Interviewer: The target is a bacterial DUF4276 family protein: MNKLAILHEGNEKKTHDNELIVMLIQHLGFDEKKVNFYGMRSKSNFYKVNCPEYRSFKESIEIGLVEKVLFILDADSNKNDAIYGGYDNTLKTIRAIIQQLAIENLSQIYIMCDPETKEGYLESLILATIPDDRKCCIEDFLKCSHFESKENHKAILHSIYKIAYPQAPYHFAHHYFDDLKQKLIWLFTP

The starting design is an 88-residue minibinder: SSEEEAAKKKYEAEVKDMSVPEIEKLLSDLKAENQETTMANIEAAKKDPDGPEVKANDAKSDELESRFAVIKAVFDKKEAEEKARKAQ

The predicted pose of the binder on its target:
């Protein structure tokens, strides 16, 4: 049915990344129901073309249904991933997988990170759009809270945004979102 | 499953007497081995994407990730205990 695909690191429906992408699609005036979301569950699964997480996507490719694909990966690996992260390694490795899948002409890649440092994940991008004085307050809280893992920090940042800004939790007008917007516009443009 | 529980106990025993820095080094080494296996698997798939070499590398990577996950849980617990002890 749907000719557009987004592959992402979370599970199918209940990830922070999926929620932001859906909100951004809606912000741009597109219908997210025209996209099939494929949750890969981990960065390392993106690199295993025979894993169960790829099965449904590969079937759609085989029958000629899929016309455009956007691969969305975090620059850094999370604490439970036993694979290297880093912007350059992630980009290089997923490009090799796209070539192996023979879908180079259908595909684009977005690496989720702080655009200035090329490090991190979704919450790093979000934090980079906050004015410095408020960013410092959030960072100070994370330090004094003694929450040690990147996953705890991600969950905290997401919750702070949802509670503090329930009507408009993301500053999508900020130019740090421009690259992701361009990839989504490409995805929805025939 | 009983196989998953047996593997978990094996991996936990592997590190039960190790220090936090020693476990951290092991986690780094497991990550490096899995990256190497992943890159080798991509090369193997160019020759035969459904071949036995690809299947073997996938299985090796799955085992490394399972081992990493168990050992990481032990590391996190030991590290938290050390920090709590230092804070009184």
């Amino acid at each position: 049915m749907n000719k557009l695909a987004i592959l992402h690191e979370g599970n199918e429906k209940k990830t922070h990344d999926n929620e932001l992408i859906v909100m951004l699609i809606q912000h741009l005036g597109f219908d997210e129901k025209k996209v099939n979301f494929y949750g890969m569950r981990s960065k390392s699964n993106f690199y295993k073309v025979n894993c169960p997480e790829y099965r449904s996507f590969k079937e759609s490719i085989e029958i000629g249904l899929v016309e455009k694909v956007l691969f969305i990966l975090d620059a850094d690996s999370n604490k439970n991933d036993a694979i290297y992260g880093g912007y350059d390694n992630t980009l290089k490795t997923i490009r090799a997988i796209i070539q192996q899948l023979a879908i180079e002409n259908l595909s684009q890649i977005y690496i989720m990170c702080d655009p200035e440092t090329k490090e991190g994940y979704l919450e790093s991008l979000i934090l980079a759009t906050i004015p410095d004085d408020r960013k410092c307050c959030i960072e100070d809280f994370l330090k004094c809270s003694h929450f040690e893992s990147k996953e705890n920090h991600k969950a905290i940042l997401h919750s702070i945004y949802k509670i503090a800004y329930p009507q408009a939790p993301y500053h999508f007008a900020h130019h740090y979102f421009d690259d992701l917007k361009q990839k989504l516009i490409w995805l929805f443009t025939p | 499953s009983s196989e998953e529980e047996a593997a978990k106990k094996k991996y936990e025993a592997e590190v039960k007497d190790m220090s936090v820095p020693e476990i951290e080094k092991l986690l780094s080494d497991l990550k490096a081995e899995n990256q190497e296996t992943t890159m080798a698997n991509i090369e193997a798939a160019k020759k035969d994407p459904d071949g036995p070499e690809v299947k073997a590398n996938d299985a090796k990577s799955d085992e490394l990730e399972s081992r990493f996950a168990v050992i990481k849980a032990v590391f996190d617990k030991k590290e938290a205990e050390e920090k709590a002890r230092k804070a009184q």

Where do they meet?

Designer: The binder's second and third helices cover a target loop, Ser77 to Gly85, the helix from Asn89 to Gln100, and a patch from Ser44 to Asn50. All structures and binding effects here are computed, not measured.

Interviewer: Each round is compared with the incumbent, the best design so far. What does the binder swap Ala7→Leu do?

Designer: The modelled interaction gets much weaker. Ala7, in the first helix, has no lasting contact with the target, yet the variant cannot be placed reliably. The contacts don't explain this.

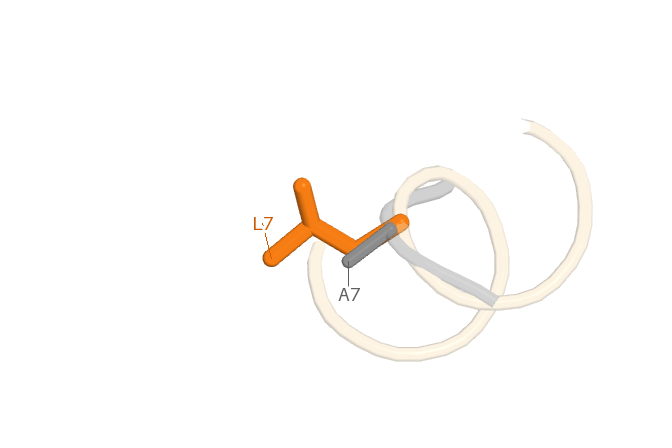
Ala7→Leu overlaid on the incumbent's pose, with the old side chain gray, the new one orange, and no target residue (blue in other close-ups) near enough to draw. Each close-up shows one of several predicted models, with close polar atoms joined by dashes; the text counts only contacts that most of the models share.

Interviewer: And Phe68→Trp with Lys72→Val?

Designer: Much weaker in the model. In the third helix, Phe68 rests against target Asn80, Asp81 and Ala82, and Lys72 against target Lys79. The variant's placement is uncertain; either the larger ring or the shortened side chain could be responsible.

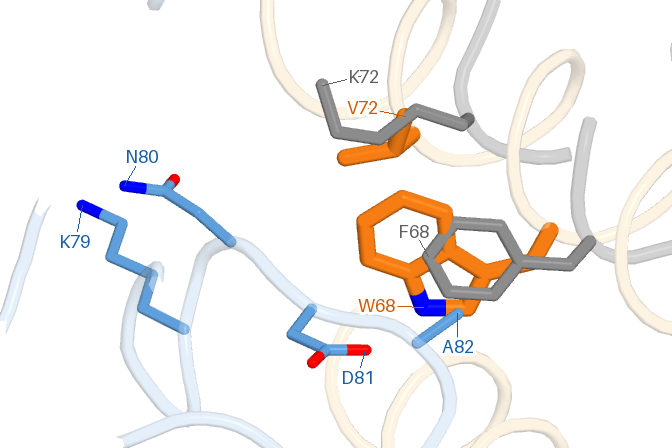
Phe68→Trp and Lys72→Val beside target Lys79 to Ala82.

Interviewer: What about Thr38→Val?

Designer: The modelled interaction gets much stronger, and this becomes the incumbent. Both side chains meet target Tyr47 from the second helix, but valine replaces a hydroxyl with a methyl, probably suiting the aromatic ring better. The binder also shifts: its Lys31 gains hydrogen bonds to the backbone of target Ser77, Asn78 and Lys79, while some contacts with target Ala82 and Tyr84 disappear.

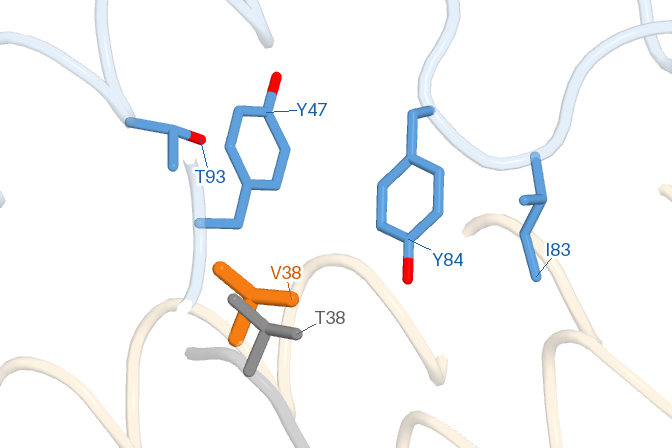
Thr38→Val among target Tyr47, Ile83, Tyr84 and Thr93.

Interviewer: Pro49→Leu?

Designer: That greatly weakens the modelled interaction. Pro49, in a binder loop, hydrogen-bonds through its backbone to target Asn50. With leucine, no dependable arrangement emerges, so proline's rigidity may hold that loop in shape.

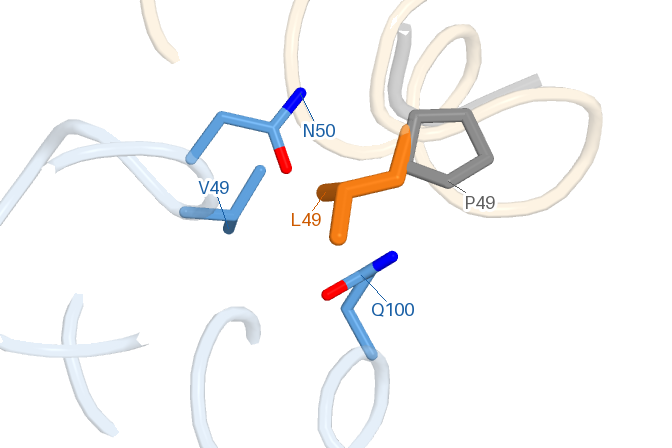
Pro49→Leu overlaid on the incumbent's pose, near target Val49, Asn50 and Gln100.

Interviewer: How does Phe68→Tyr fare?

Designer: The predicted interaction is far weaker. Phe68 now lies against target Asn80 through Ile83, and adding just a hydroxyl leaves the complex uncertain. Together with the tryptophan round, this suggests little tolerance for a larger or more polar ring.

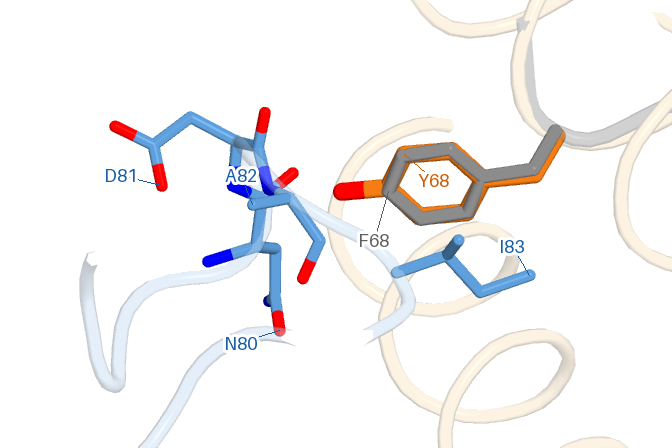
Phe68→Tyr overlaid on the incumbent's pose, beside target Asn80 to Ile83.

Interviewer: Pro49→Leu together with Asp58→Asn?

Designer: Again the modelled interaction gets much weaker, with no reliable placement. Asp58, in the third helix, only grazes target Lys48. The proline swap was damaging alone, and removing this charge doesn't rescue it.

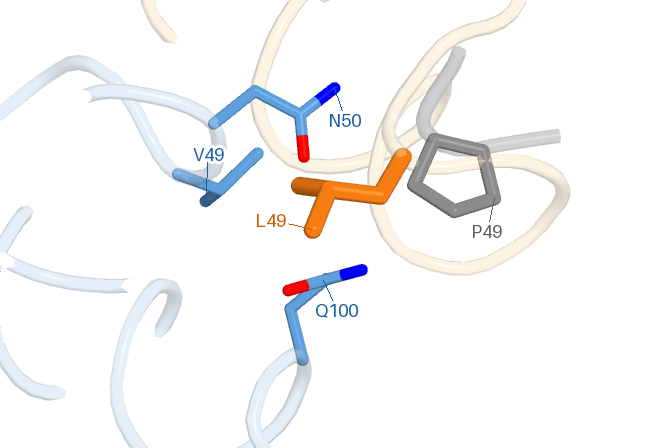
Pro49→Leu from this pair, overlaid on the incumbent's pose near target Val49, Asn50 and Gln100.

Interviewer: What happens with Ser28→Gly?

Designer: A large weakening is predicted. Ser28 brushes target Asn80, whereas glycine keeps no stable contact. The binder shifts, and despite gains elsewhere, its Lys31 loses hydrogen bonds to the backbone of target Ser77, Lys79 and Gly85. Glycine's flexibility may loosen the second helix.

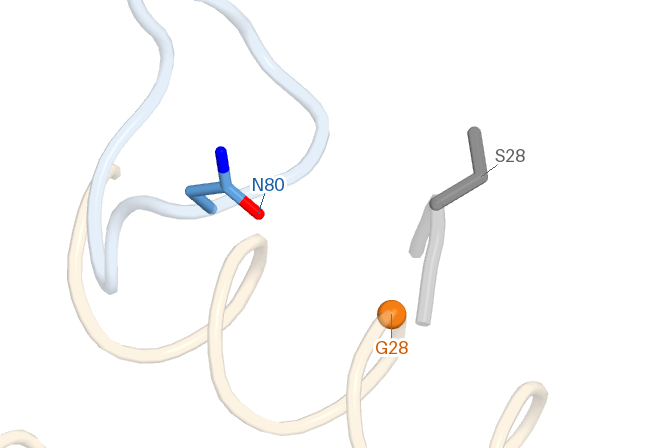
Ser28→Gly beside target Asn80.

Interviewer: Leu30→Phe with Glu65→Gln?

Designer: The modelled interaction becomes far weaker. Leu30, in the second helix, skims target Ile83. Glu65, in the third, hydrogen-bonds to target Ser44 and Tyr84 and leans against Ile83 and Tyr84. The variant has no trustworthy placement, and this round cannot separate the swaps.

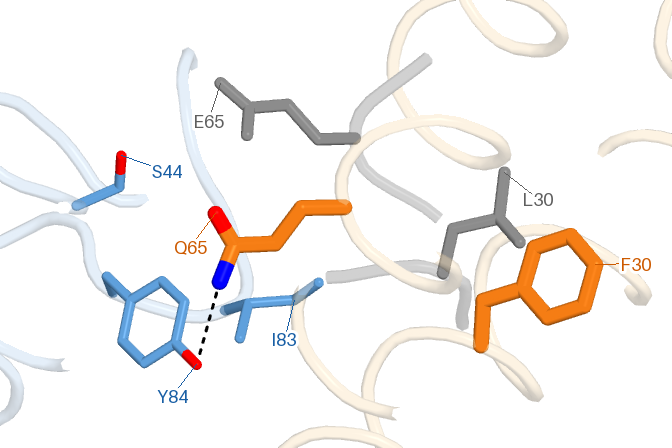
Leu30→Phe and Glu65→Gln with target Ser44, Ile83 and Tyr84.

Interviewer: And Glu65→Gln alone?

Designer: Also much weaker in the model, with the placement again uncertain. Glutamine keeps the size but turns a charged carboxylate into a neutral amide. The hydroxyls of target Ser44 and Tyr84 plausibly prefer the carboxylate, a better hydrogen-bond acceptor.

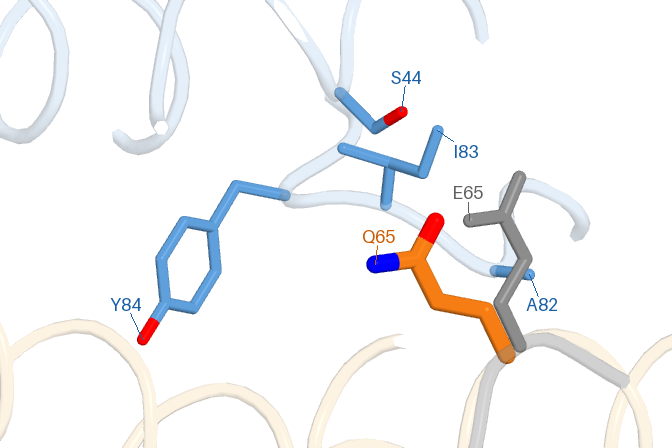
Glu65→Gln with target Ser44, Ala82, Ile83 and Tyr84.

Interviewer: What about Lys31→Thr with Glu65→Ile?

Designer: The modelled interaction weakens sharply. Lys31 hydrogen-bonds to the backbone of target Ser77, Asn78, Lys79, Ala82 and Gly85; the shorter threonine bonds only to that of Asp81. Binder Ile65 touches target Ala82 and Ile83 but cannot supply glutamate's hydrogen bonds, and the binder moves. Both losses could matter.

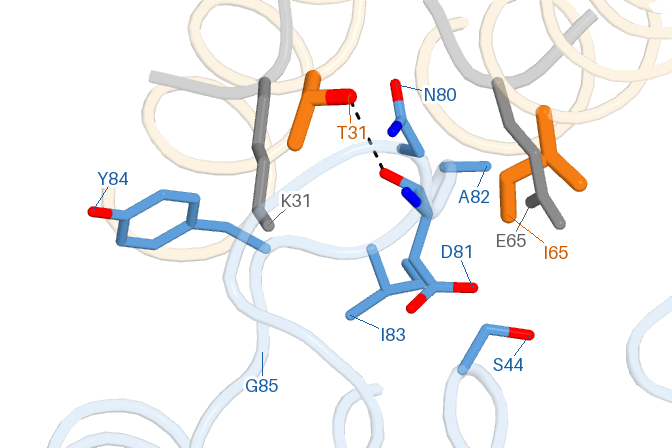
Lys31→Thr and Glu65→Ile with target Ser44 and Asn80 to Gly85.

Interviewer: Leu27→Thr with Glu65→Ala?

Designer: Far weaker, by prediction, and without a convincing arrangement. Leu27, in the second helix, sits against target Asn80. Alanine removes the carboxylate that served target Ser44 and Tyr84, which may be explanation enough, though shortening the leucine could contribute.

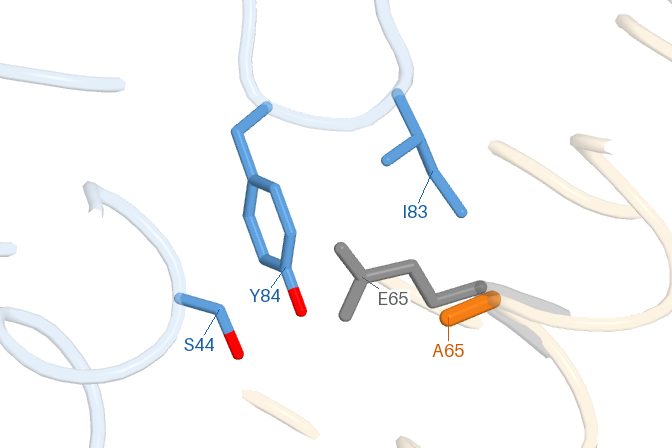
Glu65→Ala overlaid on the incumbent's pose, near target Ser44, Ile83 and Tyr84.

Interviewer: How about Asn34→Lys with Lys72→Leu?

Designer: The modelled interaction gets weaker. In the second helix, Lys34 keeps asparagine's contact with target Ile83 and adds Tyr84. Binder Leu72 meets target Asn80 and Asp81, as lysine did. The cost may be indirect: hydrogen bonds vanish between binder Lys31 and target Gly85, and between binder Ser61 and target Tyr84.

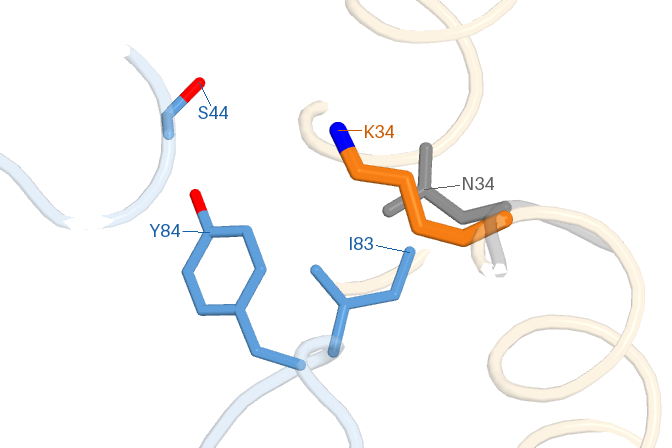
Asn34→Lys with target Ser44, Ile83 and Tyr84.

Interviewer: Leu30→Glu with Asn34→Gln?

Designer: This pair makes the modelled interaction much weaker. Glu30 loses leucine's light touch on target Ile83, while Gln34 still meets that residue. The binder shifts, and its Lys31 loses hydrogen bonds to the backbone of target Lys79 and Gly85, perhaps loosening its hold on the loop.

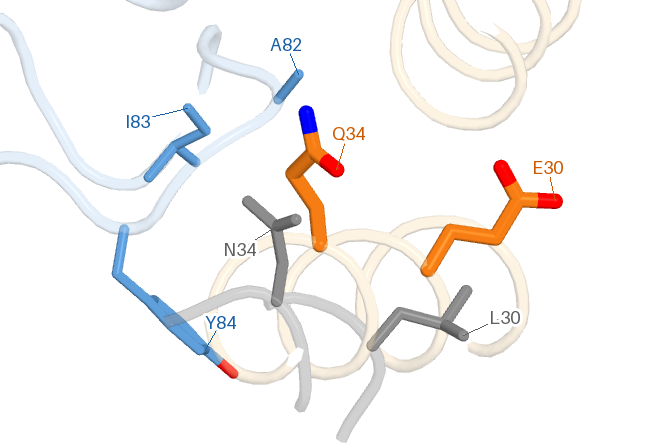
Leu30→Glu and Asn34→Gln beside target Ala82, Ile83 and Tyr84.

Interviewer: And Val38→Ile with Ile42→Met?

Designer: The computed interaction comes out weaker. Ile38 keeps target Tyr47 and adds Tyr84. A helical turn along, Met42 keeps target Ala96 and Ile97 but trades Gln100 for Val49. Binder Met39 also loses target Thr93. The reshaped surface may fit less well, though neither swap is isolated.

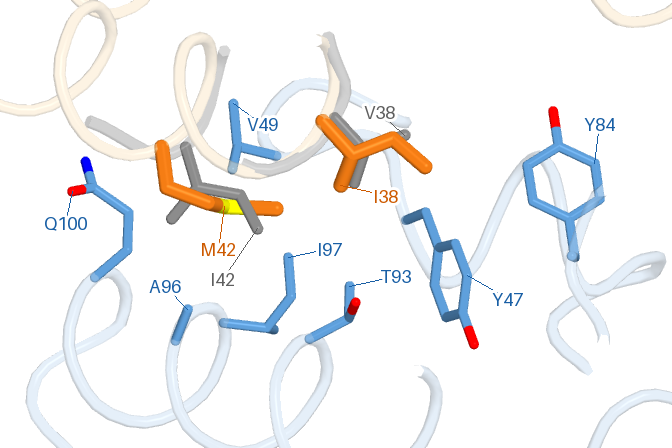
Val38→Ile and Ile42→Met among target Tyr47, Val49, Tyr84, Thr93, Ala96, Ile97 and Gln100.

Interviewer: What about Asp58→Asn with Ser61→Ile?

Designer: The modelled interaction gets stronger, and both swaps join the incumbent. Asn58 still grazes target Lys48, and now Asn50 too. In the same helix, Ile61 gives up serine's hydrogen bond to target Tyr84 and only brushes it and Lys48. Binder Asn34 gains a hydrogen bond to that tyrosine. This change of partner may help, but neither swap can be credited alone.

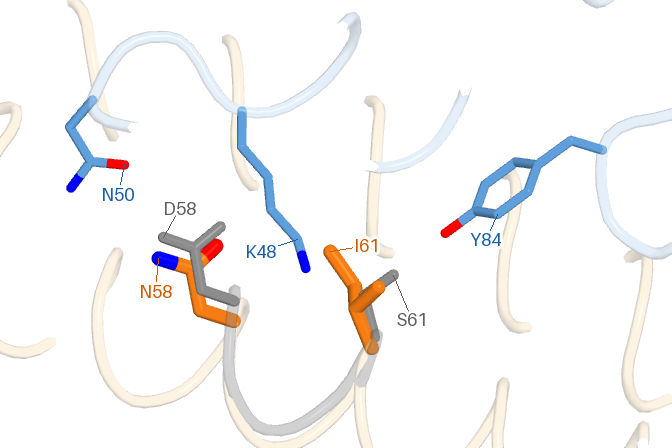
Asp58→Asn and Ser61→Ile near target Lys48, Asn50 and Tyr84.

Interviewer: Which design is best overall?

Designer: The one carrying Thr38→Val, Asp58→Asn and Ser61→Ile. Its interface is confidently predicted, and its modelled interaction is much stronger than the starting design's. Its sequence is: SSEEEAAKKKYEAEVKDMSVPEIEKLLSDLKAENQETVMANIEAAKKDPDGPEVKANNAKIDELESRFAVIKAVFDKKEAEEKARKAQ

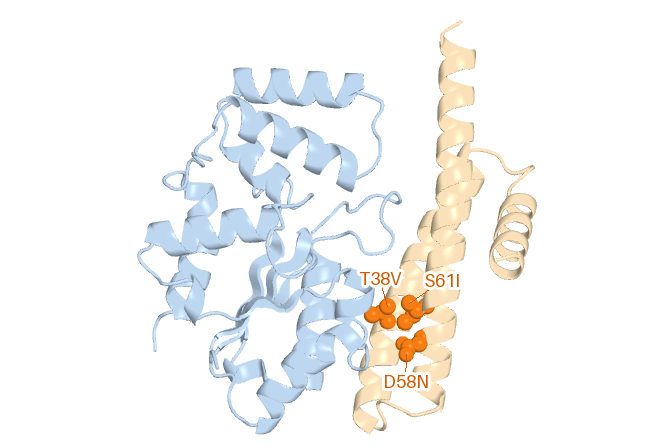
The final complex, with the target pale blue, the binder pale orange, and the changed side chains Val38, Asn58 and Ile61 as orange spheres.

Interviewer: So what does this target want from a binder?

Designer: Around the target's loop, the predictions favor a long, positive Lys31 to bond with the backbone, a plain aromatic Phe68 to lie against it, and a carboxylate at binder position 65 for target Ser44 and Tyr84.

They also favor a compact, nonpolar Val38 against target Tyr47. In the best design, hydrophobic Met39 and Ile42 line the target's helix, Pro49 presents its backbone to target Asn50, and Asp62 forms a salt bridge with target Lys48, although Met39 and Asp62 are never varied. Binder Asn58 and Ile61 are favored as a pair, with Asn34 bonding to target Tyr84.

The predictions argue against neutralizing binder Glu65, enlarging Phe68, or putting leucine at 49. Even positions with little or no contact need care: glycine at 28 and leucine at 7 each make the modelled interaction much weaker.